The target is the protein component of ribonuclease P from Candidatus Wolfebacteria, part of the enzyme that trims precursor tRNAs. The site is a mostly helical surface with an adjoining loop, and the binder is a nanobody (VHH). All structures and binding outcomes here are computed predictions, and none has been measured experimentally.

Target sequence: MLQKFFRLPIQEWMKDKKSKTIAIKGNFFIVRKRENGKNFSRFGVLASAKVFRGAVKRNRIKRKIFEAIRVSGLCQIPGKDILISVLPVAAGLPEEKIMESLPIILEKI

Starting nanobody: DVQLQASGGGSVQAGGSLRLSCVASQNTPNHFYRGWYRQVPGSQRERVALIFFNGERIAGSVEGRFTISRDNAKNSIYLQMNNLKPEDSAVYYCRALEGKWYWGQGTQVTVSS

The predicted pose of the binder on its target:
Amino acid sequence: MLQKFFRLPIQEWMKDKKSKTIAIKGNFFIVRKRENGKNFSRFGVLASAKVFRGAVKRNRIKRKIFEAIRVSGLCQIPGKDILISVLPVAAGLPEEKIMESLPIILEKI
Amino acid sequence: DVQLQASGGGSVQAGGSLRLSCVASQNTPNHFYRGWYRQVPGSQRERVALIFFNGERIAGSVEGRFTISRDNAKNSIYLQMNNLKPEDSAVYYCRALEGKWYWGQGTQVTVSS
């Protein structure tokens, strides 16, 4: 599980109207990134009920994405706040299919 | 910093096989991401095969002909290339994520008709 120190506070992200946001869209994910001025990067994950009907499924996919980020070492990259959102086109797909595309979008961070 | 060394390229006739190797300088047996890419002059590098923490992915253009594997004791990944075609000719590169992104030096694969 990714340590809380490396987790993006999503409510603070949503309140920030001034920071330049770069968006990169993949098959099943959109990644939004901003500069944060820190010696490390933080990650947040959005998985809406429109994509995952049950809370158990939403929490499971979030945990898998956070674990992938933890083992990747991407938080060692300095200066980025990253918000990863699962796109609606992923609705109804097996989690394994969605997760197969994650490394591809992570290449663009 | 991690150094990646790719080897095993060469010339082969169509229908033949080659096995590429990529050795990393540091032993990190549970690397999240390692992969093979290839580049034809004038084009961008294209993804060929990946190993990541919970799976493997092979590009559709080489599915059924190429396989990727790893040997964690040797800190290596391999690309087995079977039934090679002239369109597989390219410089092949390995890539890894270890706190940041690394590229290896390329190894040339040439497939003649």

Residues are numbered sequentially along each chain, without an antibody numbering scheme. CDR1, CDR2 and CDR3 are the nanobody's variable loops. Each mutant is made from and compared with the running best, initially the starting nanobody.

## Mutant 1

Q: How does the binder fare with F32Y in CDR1 and R95H in CDR3?

A: Predicted affinity decreases, and neither replacement is kept. Binder F32 rests against target A68, V71, S72 and L106, a mostly nonpolar patch that may not suit an added hydroxyl, while binder R95 grazes target E107. The mutant cannot be placed reliably on the target, so its contacts are unknown.

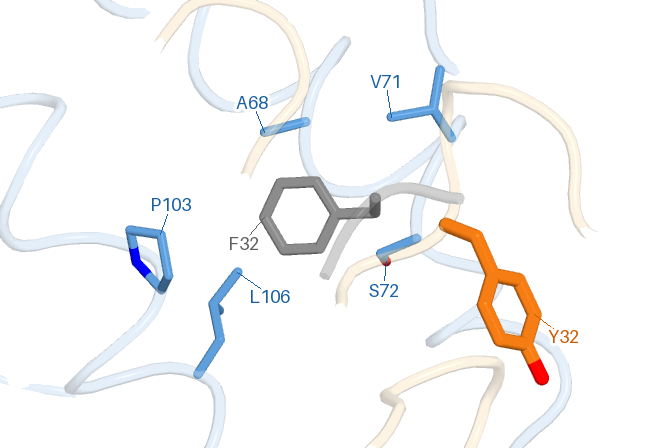
Binder F32Y near target A68, V71, S72 and L106, with the old side chain gray, the new one orange and target residues blue. Only one of the repeated predictions is pictured each time, with dashes for its possible hydrogen bonds; the text counts only contacts that most of the models share.

## Mutant 2

Q: What follows from L50T in CDR2 together with R95L?

A: The mutant is a poorer predicted binder and is set aside. Binder L50 and R95 both lie at the edge of target E107. No dependable complex emerges, but removing a positive charge near that glutamate is one plausible cost.

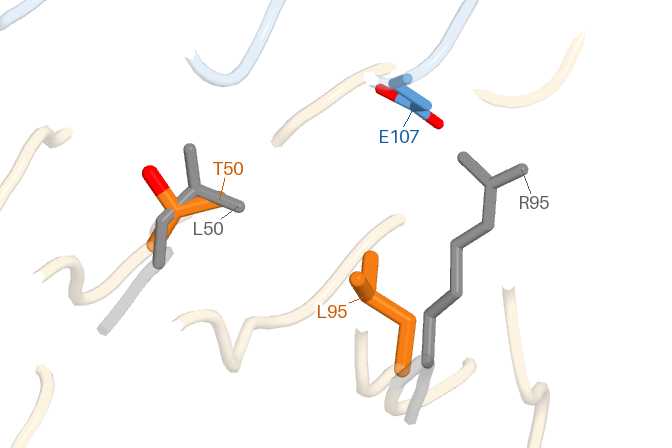
Binder L50T and R95L beside target E107.

## Mutant 3

Q: What does R95H do alone?

A: It is predicted to diminish binding, so the binder keeps R95. The mutant's position on the target is uncertain. Histidine is shorter than arginine and mostly neutral, which suggests that a charge reaching toward target E107 matters despite the light contact. This replacement could also account for mutant 1.

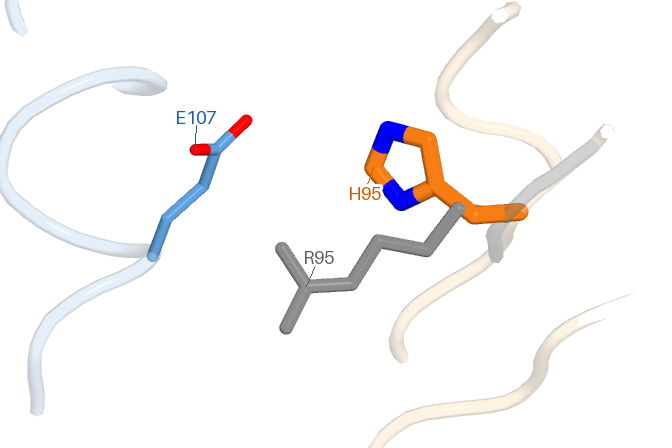
Binder R95H beside target E107.

## Mutant 4

Q: What is the effect of F53M and R57A, both in CDR2?

A: Predicted affinity is about unchanged, and the running best stays. Binder M53 meets target A68 as F53 does, while A57 gives up arginine's contact with target I104 and only brushes E100. Elsewhere, binder F52 gains target A68, binder F32 loses target L106, and binder Y33 stops packing against target E107. Neither replaced side chain appears essential.

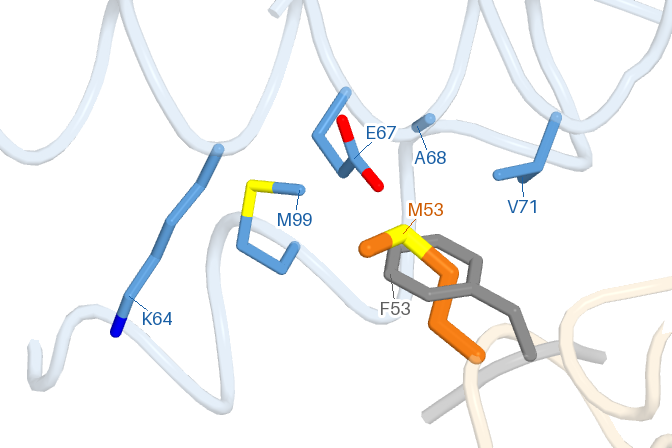
Binder F53M with target K64, E67, A68, V71 and M99.

## Mutant 5

Q: How do two tyrosines, R57Y and R95Y, affect the binder?

A: The pair is computed to be unfavorable and is dropped. The binder's arginines lie against target I104 and near E107, respectively, but the tyrosines cannot be located with confidence. Since mutant 4 tolerates losing R57, the loss of R95 is the likelier cause.

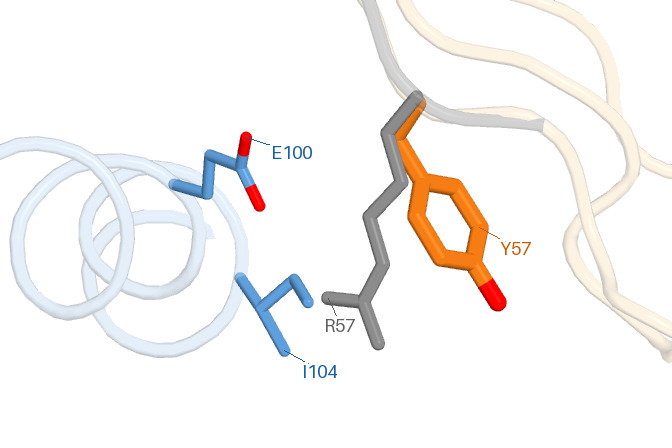
Binder R57Y near target E100 and I104.

## Mutant 6

Q: What happens with Y33S in CDR1 and W101I in CDR3?

A: This mutant is expected to be a weaker binder and is not kept. Binder Y33 covers target P103 and hydrogen-bonds to E107, which binder W101 also touches. The smaller side chains may leave that surface uncovered, though there is no trustworthy arrangement to confirm it.

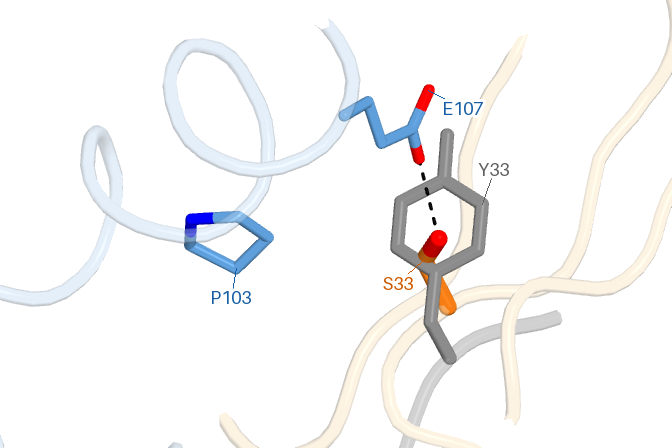
Binder Y33S with target P103 and E107.

## Mutant 7

Q: What comes of the single CDR2 replacement F52K?

A: Predicted affinity decreases, so F52 remains. This binder ring lies against target P103, and a charged lysine is probably a poor partner for the nonpolar proline. The prediction leaves the mutant's binding geometry unresolved.

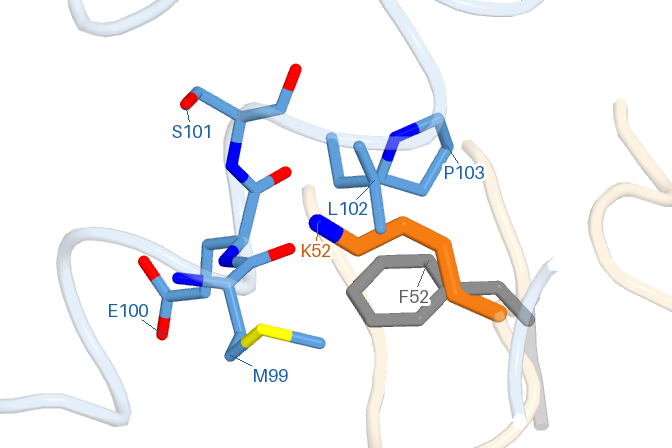
Binder F52K beside target residues M99 through P103.

## Mutant 8

Q: How does F52H perform alongside L97F in CDR3?

A: Together they are predicted to diminish binding, and both are discarded. Binder F52 contacts target P103, and binder L97 contacts target S72 and L74. Histidine may be too polar or phenylalanine too bulky, but the mutant has no reliable placement and the effects cannot be separated.

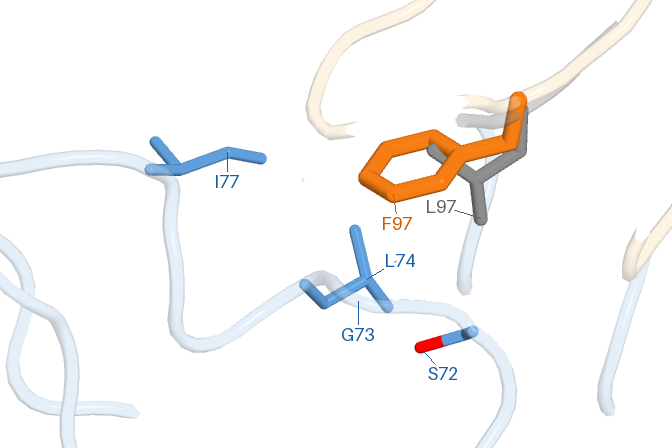
Binder L97F with target S72, G73, L74 and I77.

## Mutant 9

Q: What do G99E and W101E do in CDR3?

A: They make a poorer predicted binder, leaving the running best in place. Binder G99 skims target S72, G73, Q76 and I77, and binder W101 leans on target E107. The new contacts are uncertain, but added acids could repel E107, and a side chain in place of glycine could crowd the target's loop.

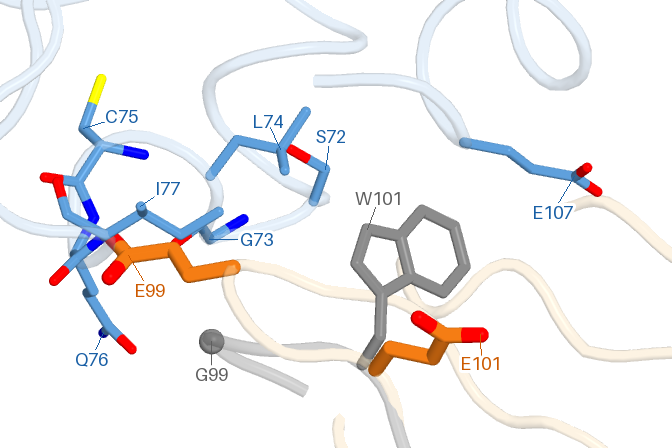
Binder G99E and W101E with target S72 through I77 and E107.

## Mutant 10

Q: How does the binder respond to Y33R and W101K?

A: The combination is computed to be unfavorable and is not adopted. Both original binder rings press against target E107. Positive charges might seem suited to that glutamate, yet no convincing complex forms, suggesting that charge cannot stand in for ring packing at one or both positions.

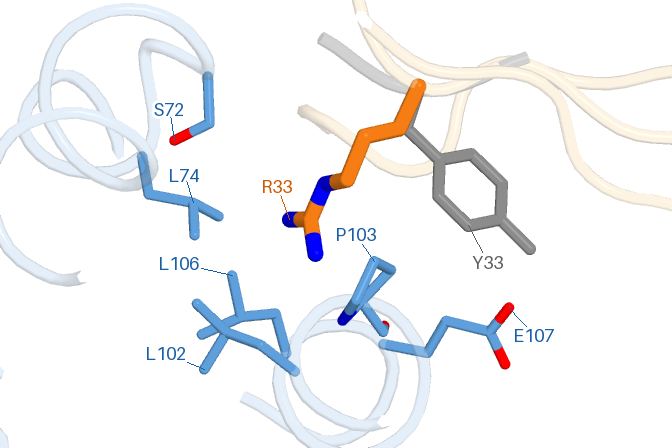
Binder Y33R near target S72, L74, P103, L106 and E107.

## Mutant 11

Q: What results from Y33F with N54P in CDR2?

A: Predicted affinity increases, and this becomes the running best. Binder F33 loses the hydrogen bond to target E107 but still packs against P103 and E107, adding S72 and L106. Binder P54 has no lasting contact, whereas N54 grazes target M99. Binder L97 also gains target I77, and binder F53 leaves target A68. Without its hydroxyl, the ring may settle better into a partly nonpolar patch, though proline could also help by stiffening CDR2.

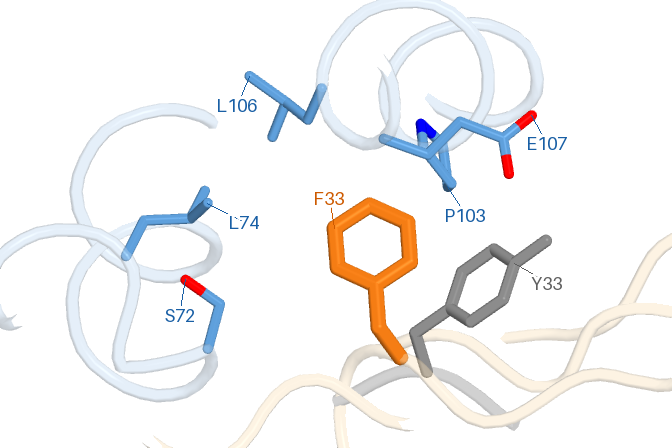
Binder Y33F with target S72, L74, P103, L106 and E107.

## Mutant 12

Q: What is the outcome of R57K with K100Y in CDR3?

A: Predicted binding stays much the same, and neither is carried forward. Binder K57 loses arginine's contact with target I104. Binder Y100 just reaches target P78, where K100 has no steady partner. Again, the binder's R57 seems dispensable.

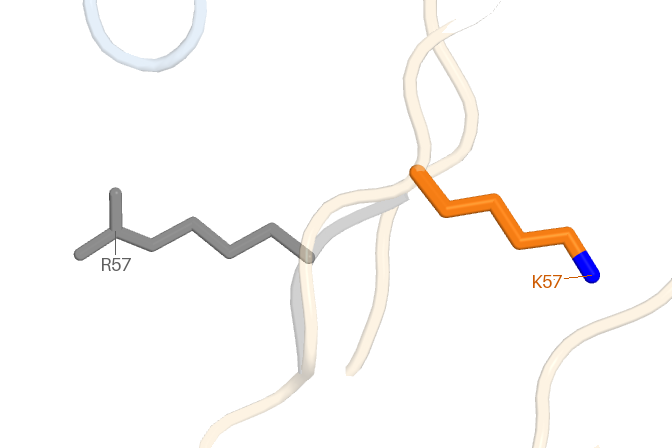
Binder R57K, with no target residue close enough to be drawn.

## Mutant 13

Q: How do F52L and G55Y in CDR2 change the prediction?

A: They are predicted to boost binding greatly, giving a new running best. Binder L52 retains the contact with target P103 and adds A68, S72 and L102. Binder Y55 lies across target A68, M99 and P103, where glycine makes no stable contact. Binder L50 now also packs against target I104 and E107. Leucine may fit more closely while tyrosine covers additional nonpolar surface, but neither is tested alone.

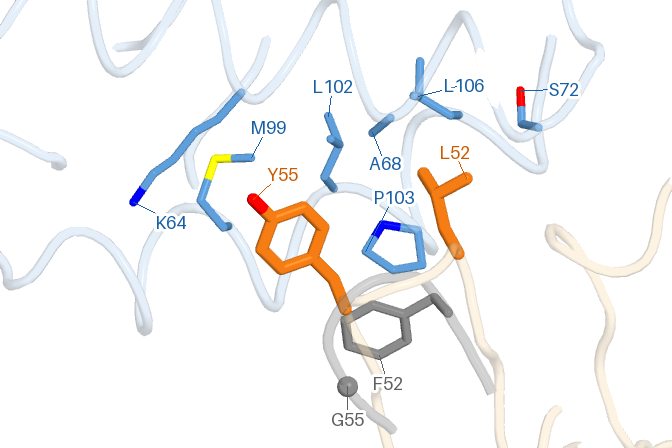
Binder F52L and G55Y with target A68, S72, M99, L102 and P103.

## Mutant 14

Q: What happens when F33M is combined with Y55W?

A: The mutant is expected to be a far weaker binder and is dropped. Binder M33 keeps target P103, L106 and E107 but loses S72 and L74, both touched by F33 in the running best. Binder W55 keeps tyrosine's partners and adds target K64 and a hydrogen bond to target E96. The lost packing at binder position 33 is a plausible cause, although tryptophan's bulk may carry its own cost.

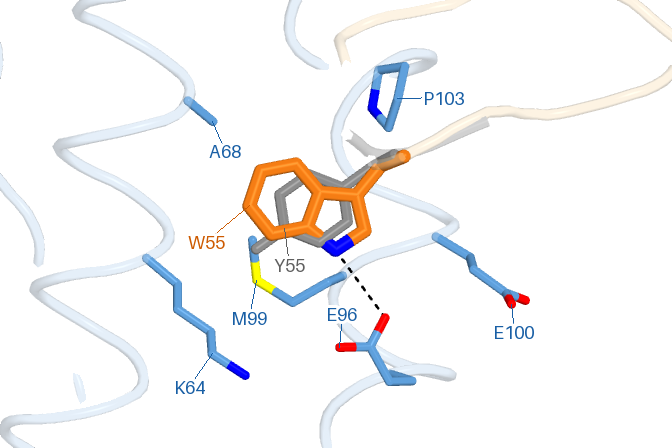
Binder Y55W with target K64, A68, E96, M99 and P103.

## Mutant 15

Q: What does R57T do by itself?

A: It yields a better predicted binder and joins the running best. Like arginine, binder T57 touches target I104, and it adds a hydrogen bond to the backbone of target E100. A short side chain with a well-placed hydroxyl probably explains the gain, since the alanine and lysine mutants show neither that bond nor a benefit.

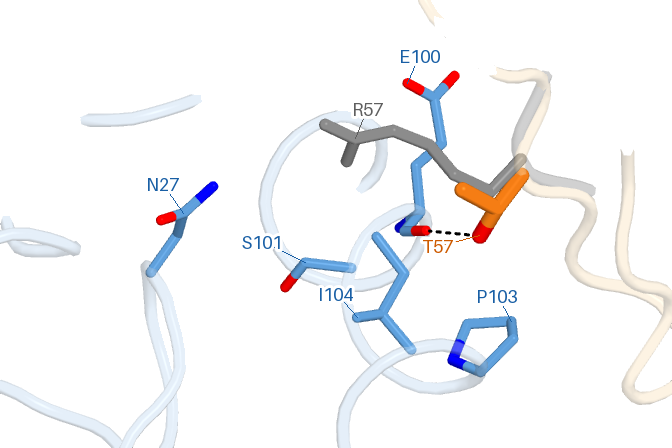
Binder R57T near target E100, S101, P103 and I104.

## Mutant 16

Q: How does the binder fare with F33N and L50K?

A: Predicted affinity decreases sharply, and neither replacement is kept. Binder N33 retains only target S72, losing L74, P103, L106 and E107. Binder K50 still meets target P103 and E107 but loses I104. Although binder Y37 gains packing against target E107, binder W101 loses it, and the hydrogen bond from binder T57 disappears. Polar side chains probably disrupt the nonpolar center of the interface, with each one's share unknown.

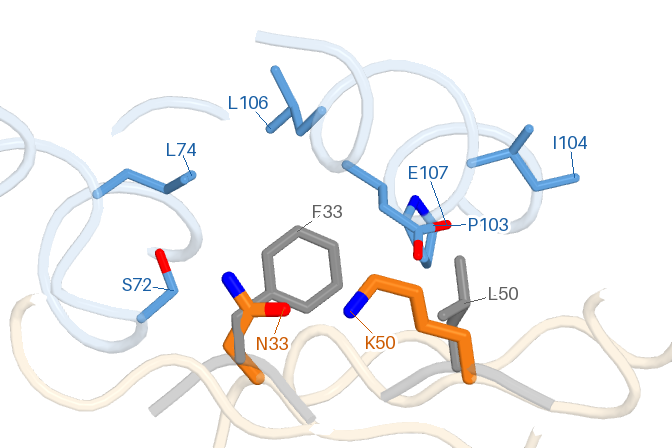
Binder F33N and L50K with target S72, L74, P103, I104, L106 and E107.

## The final design

The overall best is mutant 15, which carries Y33F, F52L, N54P, G55Y and R57T. It is expected to be a far stronger binder than the starting nanobody, and its interface is predicted with confidence.

Final nanobody: DVQLQASGGGSVQAGGSLRLSCVASQNTPNHFFRGWYRQVPGSQRERVALILFPYETIAGSVEGRFTISRDNAKNSIYLQMNNLKPEDSAVYYCRALEGKWYWGQGTQVTVSS

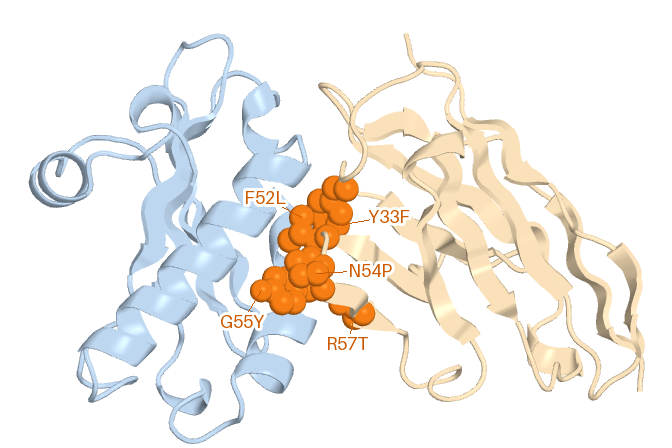
The whole final complex, with the target pale blue, the binder pale orange and side chains that differ from the start as orange spheres.

## What this target wants

The predictions favor nonpolar packing around target P103. Binder position 33 does best with phenylalanine, spanning target S72, L74, P103, L106 and E107. Binder L50, L52 and Y55 extend the cover over target A68, M99, L102 and I104, while binder L97 meets target G73, L74 and I77. Most of these preferences rest on paired replacements.

The main polar anchor is target E107. In the final model it forms salt bridges with the binder's framework R47 and CDR3 R95, accepts a hydrogen bond from framework Y37, and lies against binder W101. At binder position 57, the predictions favor threonine, which bonds to the backbone of target E100.

The predictions argue against replacing binder R95 or putting lysine at position 52. They also disfavor combinations that remove the rings at binder positions 33 or 101, or that bring polar or charged side chains to positions 33, 50 and 52.